Side-chain swaps in a nanobody designed against a PemK/MazF family toxin

The target is a type II toxin-antitoxin system PemK/MazF family toxin from Carnobacterium maltaromaticum.

Target sequence: MYKSKQGDILFINLNPTKGYEQSGIRPVVVVSNDVYNSFSPIRIIAPITNTNREFPLNVKLPDSIKTTGTVICQHIRAVDTEQREATFKEKLPAETLEKILAIVPNLF

Starting nanobody, numbered sequentially rather than by an antibody scheme: DVQLVESGGGSVQAGGSLRLSCAASGKNFRVLFMGWFRQAPGKEREGVAAGDAITGTLYYADSVKGRFTVSLDNAENTVYLQMNSLKPEDTALYYCAAIARVTDSGGGSRDSAYWGQGTQVTVSS

Folding the sequences together gives this model.
Amino acid sequence: MYKSKQGDILFINLNPTKGYEQSGIRPVVVVSNDVYNSFSPIRIIAPITNTNREFPLNVKLPDSIKTTGTVICQHIRAVDTEQREATFKEKLPAETLEKILAIVPNLF
Amino acid sequence: DVQLVESGGGSVQAGGSLRLSCAASGKNFRVLFMGWFRQAPGKEREGVAAGDAITGTLYYADSVKGRFTVSLDNAENTVYLQMNSLKPEDTALYYCAAIARVTDSGGGSRDSAYWGQGTQVTVSS
């Protein structure tokens, strides 16, 4: 039974991405709709970063949650969360999720 | 926005068959994904079967594989569930669900999930 839902923050291994920033386990947010999510371990995710690099379509995480950083809406991707052994960390506040969802549809 | 209307529920004996249908209606929308969920009393709602309207890929819960068949009619915005070899454990309220893209007058669009009211399936032994 696949458990992660829209708005969950997960830790996931994003390897094997070729690039200087993408090794290791990274926080991500699940942006895919729960109707899709109910039928497979595939999730559309947006990465979270604490780097100084500026990305045009960012949503900063609120100080009220444990996860820190900025959601990079420009870098969404589809991943198999079971194959990558994703672990649940916390749920994103609804207000922050709404900001992300307003951006993500506009990228398609 | 988009309304989903289920039909085809009812009571059958174990080993019997039922066919569910669900039609989506609304203004300026396109169905992207459509399928069936069920909820028995005291249990969480679970996915049963669904189809990706763009790719044609079909999905099934393990508990129904080989017994249930989902199909999509994209021209009619309708999903069907053929349920064969029904068992008492298939007894549940069956919900249609869809992801649809709705386009507003300004050309903006948003993908949202829509749910039907549900249709009861009861399988007696």

Every structure and binding outcome described here is a computational prediction, not a measurement.

Trial 1. The starting design is the first incumbent, meaning the best design so far. Its Phe33, in CDR1, packs against Val35, Tyr36 and Phe39 on a target helix, and the swap is Phe33 to Ile. The variant is predicted to bind worse and is dropped. No reliable binding pose emerges. Isoleucine is still hydrophobic, so the missing feature is probably the broad aromatic ring.

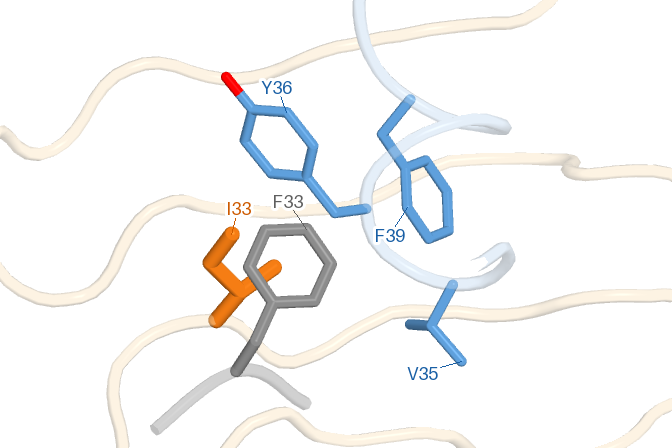
Phe33 to Ile beside target Val35, Tyr36 and Phe39, with the old side chain in gray, the new one in orange and target residues in blue. Dashes in these pictures mark polar contacts in a single prediction; a bond that most other predictions lack is treated as absent in the text.

Trial 2. Nanobody Gly108, in CDR3, has no stable contact with the target. With Gly108 to Ser, predicted binding is essentially unchanged, and the incumbent stays. The serine also finds no steady partner, which may explain why its hydroxyl makes so little difference.

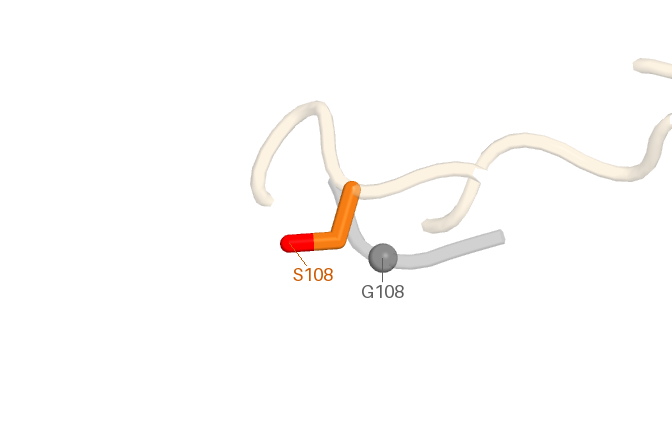
Gly108 to Ser, with no target residue near enough to be drawn.

Trial 3. The swap is Ala113 to Asp, at a CDR3 position that only grazes target Asn33 and Val35. This design is predicted to bind far better and becomes the incumbent. Asp113 packs against both residues and forms a hydrogen bond with Asn33. The gain likely comes from a side chain that reaches further than a methyl group and offers a carboxylate to the asparagine in this target loop.

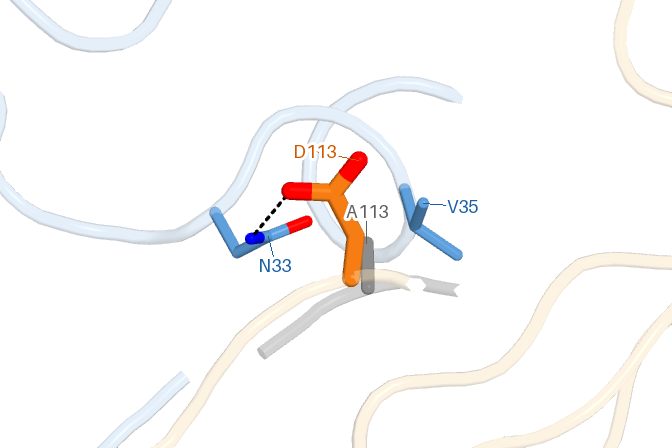
Ala113 to Asp, shown with target Asn33 and Val35.

Trial 4. Asp113 to Gly removes the nanobody side chain that hydrogen-bonds to target Asn33 and packs against Asn33 and Val35. The result is predicted to bind far worse, so Asp113 stays. The model cannot place the variant with confidence. Glycine offers no side chain for either interaction, and its flexibility may also loosen CDR3.

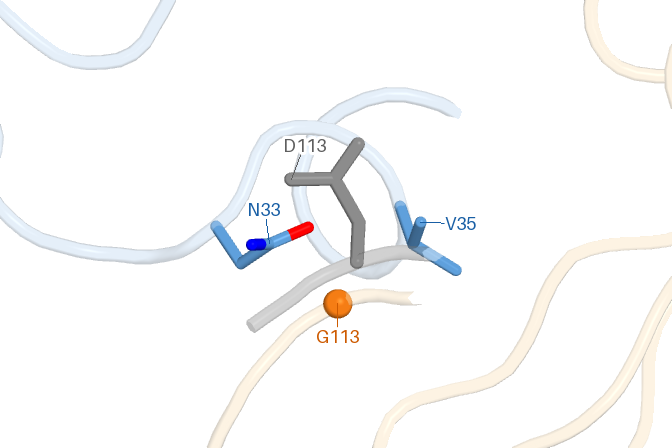
Asp113 to Gly, shown with target Asn33 and Val35.

Trial 5. Ile99 in CDR3 lies against target Asn33, Val35 and Tyr36. When the swap Ile99 to Phe is made, the nanobody is predicted to bind far worse, and isoleucine is retained. The variant has no dependable pose. A rigid ring may be too bulky for a space that suits a branched aliphatic side chain.

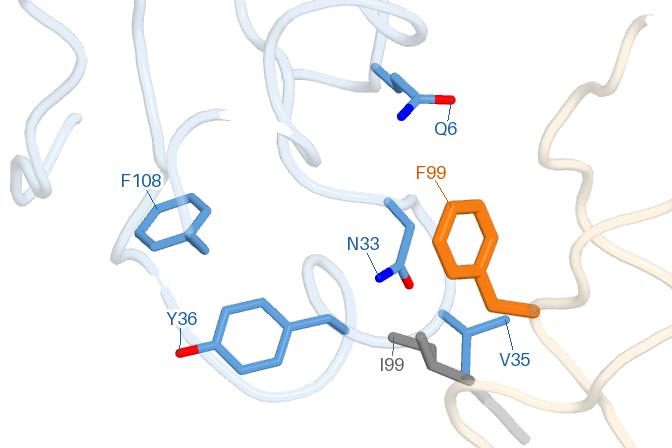
Ile99 to Phe among target Gln6, Asn33, Val35, Tyr36 and Phe108.

Trial 6. Ala50 to Ser changes a CDR2 residue whose methyl group rests on target Phe39. Although the difference is only a hydroxyl, the variant is predicted to bind far worse and is set aside. Its position on the target is uncertain. Plausibly, the added polar group fits poorly in a snug, nonpolar contact with the ring.

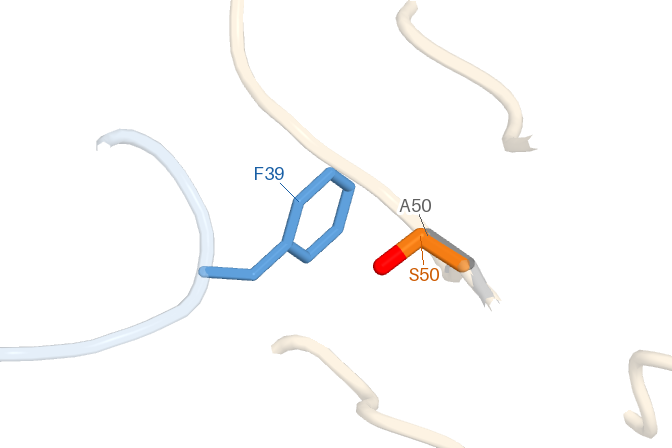
Ala50 to Ser near target Phe39, with the variant laid onto the incumbent's pose.

Trial 7. The swap Ala50 to Gly takes away the nanobody methyl group that packs on target Phe39. This variant is predicted to bind far worse, and alanine stays. Gly50 scarcely reaches Phe39, and nanobody Asp113 loses both its hydrogen bond and its packing with target Asn33. The methyl group appears to help seat the nanobody, so that its removal is felt elsewhere in the interface.

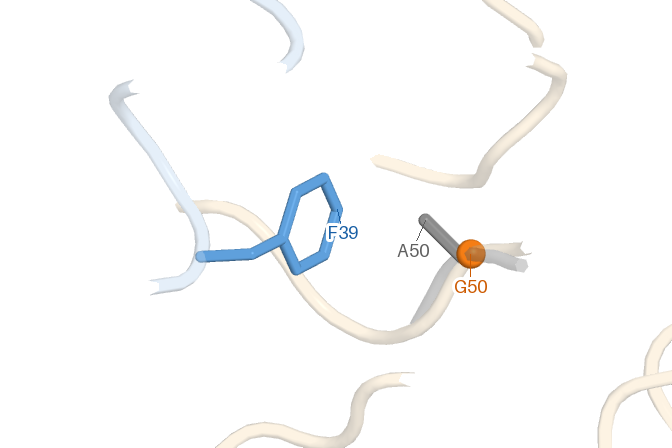
Ala50 to Gly next to target Phe39.

Trial 8. Gly108 to Ser is tried again, now in the design carrying Asp113, where the CDR3 glycine still has no steady target contact. Here the variant is predicted to bind better, and it takes over as the incumbent. Ser108 brushes target Asn106, a contact too slight to explain the gain by itself. Serine may restrain the loop in a way that helps once Asp113 is present. The contrast with trial 2 suggests that a swap's effect can depend on the surrounding sequence.

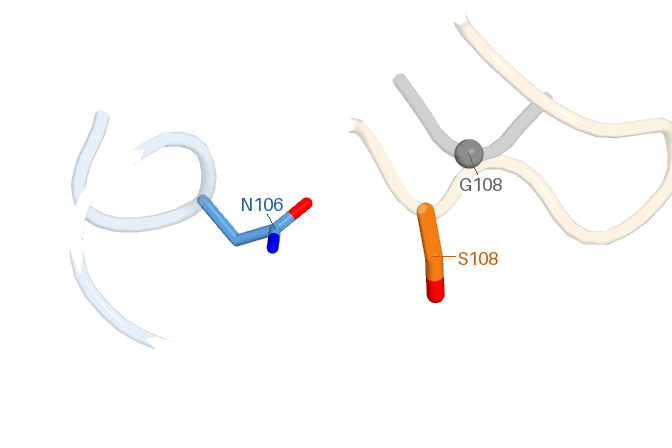
Gly108 to Ser near target Asn106.

Trial 9. Phe33 to Ile is repeated with Ser108 and Asp113 in place, the CDR1 ring still lying on target Val35, Tyr36 and Phe39. The variant is predicted to bind far worse than the incumbent and is discarded. Once more, no trustworthy pose is found. The gains in CDR3 do not seem to compensate for losing the ring.

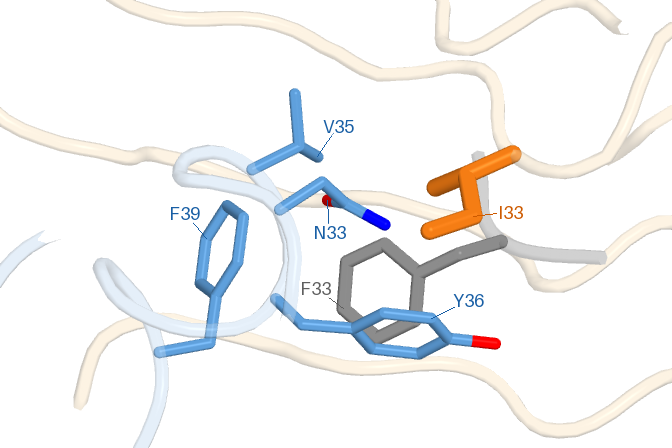
Phe33 to Ile, shown with target Asn33, Val35, Tyr36 and Phe39.

Trial 10. Nanobody Gly106, another CDR3 glycine without a lasting target contact, undergoes the swap Gly106 to Ser. The design is predicted to bind about as well as the incumbent, which is kept. Ser106 makes no stable contact either, so this position probably has little part in recognition.

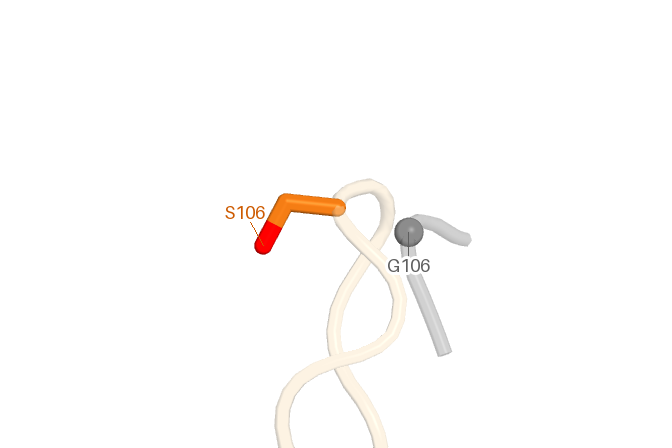
Gly106 to Ser, with no target residue within drawing range.

Trial 11. In the incumbent, Asp111 of CDR3 packs against Pro105 in a helix near the target's C-terminus. Asp111 to Gln gives a design that is predicted to bind far worse and is not kept. Gln111 has no steady target contact, and other CDR3 interactions disappear: the packing of Arg101 on target Pro105, the backbone hydrogen bond between Ser109 and target Asn106, and the salt bridge from Arg110 to target Glu98. Such widespread loss suggests that the short, charged aspartate helps shape the loop in a way that the longer, neutral glutamine cannot.

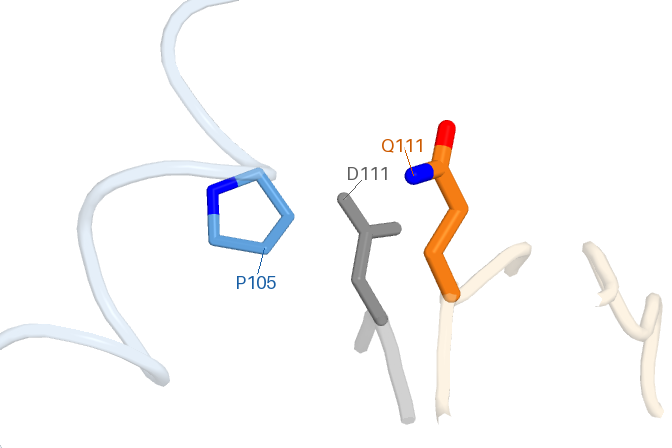
Asp111 to Gln beside target Pro105.

Trial 12. Ala50 to Tyr puts a large aromatic side chain where the CDR2 alanine meets target Phe39. The variant is predicted to bind far worse, leaving the incumbent in place. It yields no convincing pose, probably because there is no room for the ring. Together with the serine and glycine results, this points to a space closely matched to a methyl group.

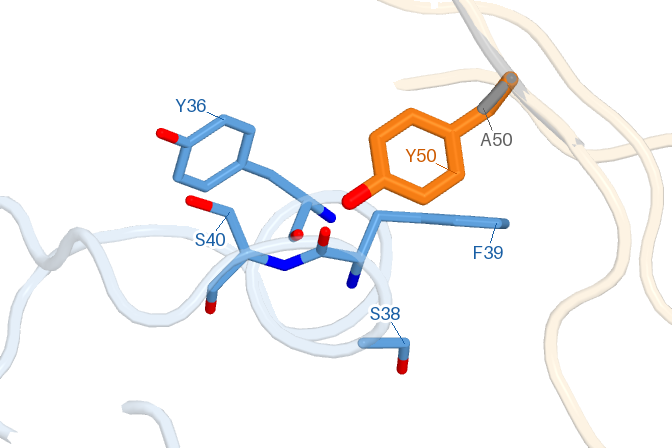
Ala50 to Tyr near target Tyr36, Ser38, Phe39 and Ser40, with the variant laid onto the incumbent's pose.

Trial 13. The swap is Phe33 to Val, at the CDR1 residue that covers target Val35, Tyr36 and Phe39. With valine, the nanobody is predicted to bind far worse, and phenylalanine is retained. The model settles on no reliable arrangement. Like isoleucine, valine is branched close to the backbone and presumably cannot span the same surface as the ring.

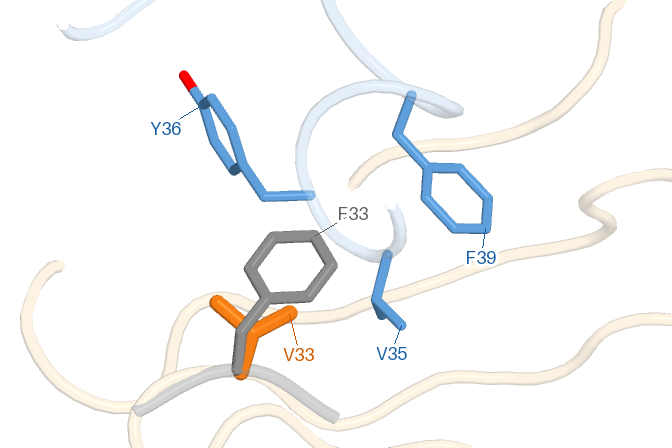
Phe33 to Val beside target Val35, Tyr36 and Phe39, with the variant laid onto the incumbent's pose.

Trial 14. Arg110 in CDR3 forms a salt bridge with target Glu98 and packs against target Leu101. After Arg110 to Ile, the design is predicted to bind far worse, so arginine stays. Ile110 holds no stable contact, and nanobody Arg101 and Asp111 both lose their packing on target Pro105. Arginine's long chain and charged tip likely tether the loop to this helix, whereas isoleucine is shorter and cannot pair with the glutamate.

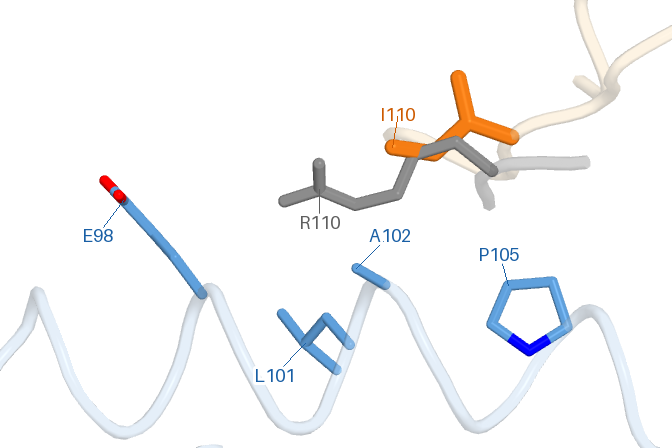
Arg110 to Ile, shown with target Glu98, Leu101, Ala102 and Pro105.

Trial 15. Phe33 to Gly deletes the CDR1 side chain that sits on target Val35, Tyr36 and Phe39. The variant is predicted to bind far worse and is rejected. The nanobody adopts a different pose, in which Gly33 only skims Val35 and Phe39. As with isoleucine and valine, the result suggests that the ring helps fix the nanobody's orientation.

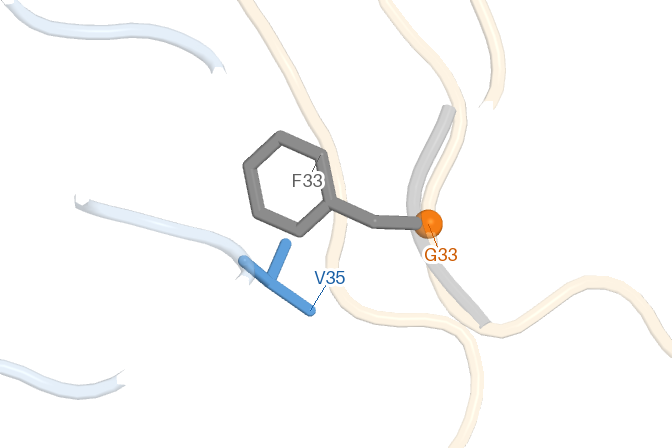
Phe33 to Gly near target Val35, with the incumbent laid onto the variant's pose.

Trial 16. Ser109 in CDR3 shares a backbone hydrogen bond with target Asn106, and the swap is Ser109 to Lys. The new design is predicted to bind better and replaces the incumbent. Lys109 preserves the hydrogen bond and adds packing against target Pro105. No salt bridge appears, so the benefit probably comes from lysine's long hydrocarbon stem meeting the proline ring.

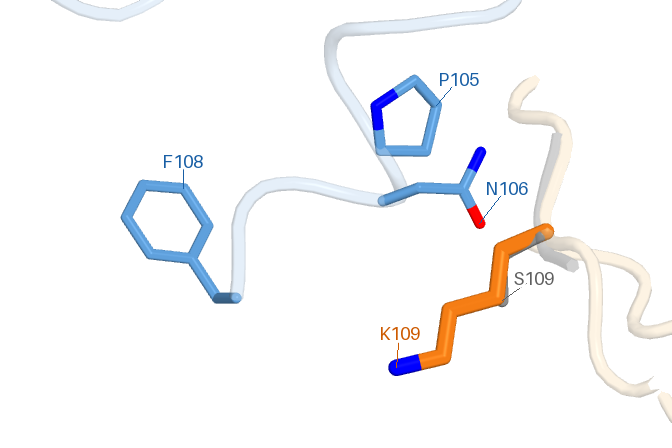
Ser109 to Lys, shown with target Pro105, Asn106 and Phe108.

Trial 17. Asp113 to Arg reverses the charge of the CDR3 residue that hydrogen-bonds to target Asn33 and packs against Asn33 and Val35. This design is predicted to bind far worse, and aspartate remains. Arg113 forms a salt bridge with target Asp34 and still packs on Val35, but the Asn33 contacts are gone, as is the packing of nanobody framework residue Trp115 on Val35. The new ion pair apparently does not make up for the close fit that the longer side chain disrupts.

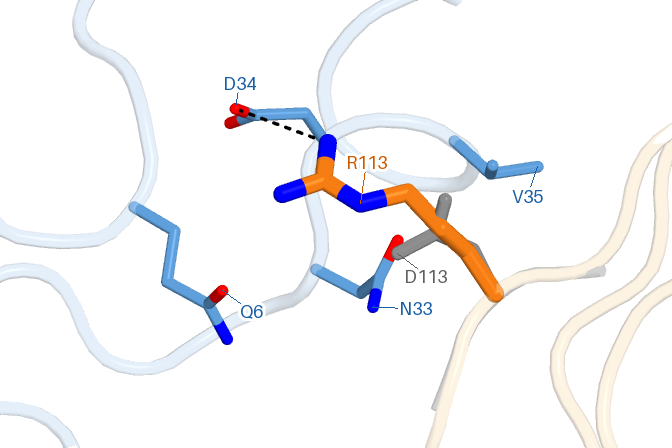
Asp113 to Arg among target Gln6, Asn33, Asp34 and Val35.

The best design overall is the incumbent from trial 16, which carries Gly108 to Ser, Ser109 to Lys and Ala113 to Asp. It is predicted to bind far better than the starting nanobody, and its interface is modelled with confidence.

Final sequence: DVQLVESGGGSVQAGGSLRLSCAASGKNFRVLFMGWFRQAPGKEREGVAAGDAITGTLYYADSVKGRFTVSLDNAENTVYLQMNSLKPEDTALYYCAAIARVTDSGGSKRDSDYWGQGTQVTVSS

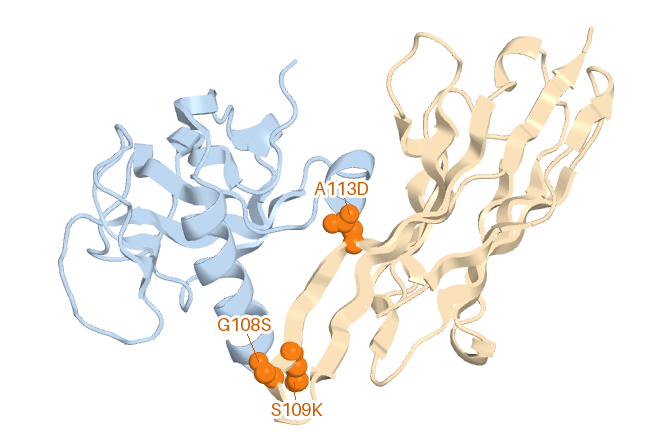
The whole final complex, with the target in pale blue, the nanobody in pale orange and the side chains that differ from the start as orange spheres.

The predictions favor a binder that covers the hydrophobic patch at target Val35, Tyr36 and Phe39 with closely fitting side chains: an aromatic ring at nanobody position 33, a methyl group at 50 and a branched aliphatic group at 99. Nanobody Phe37, Tyr59, Ala97 and Trp115 also pack here, although none was varied. At the edge of the patch, the preferred residue at nanobody position 113 is aspartate, hydrogen-bonded to target Asn33.

The models also favor a CDR3 that engages the target's C-terminal helix. Nanobody Arg110 pairs with target Glu98 and lies on Leu101, while nanobody Arg101, Lys109 and Asp111 pack on target Pro105, with Lys109 keeping a backbone hydrogen bond to target Asn106. Serine at nanobody position 108 helps in the presence of Asp113, despite having little direct contact.

On the nanobody, the predictions argue against trading the ring at 33 for a smaller side chain, shrinking or enlarging Ala50, putting a ring at 99, removing the charge and reach of Arg110, replacing Asp111 with glutamine, or giving up Asp113, even for a new salt bridge.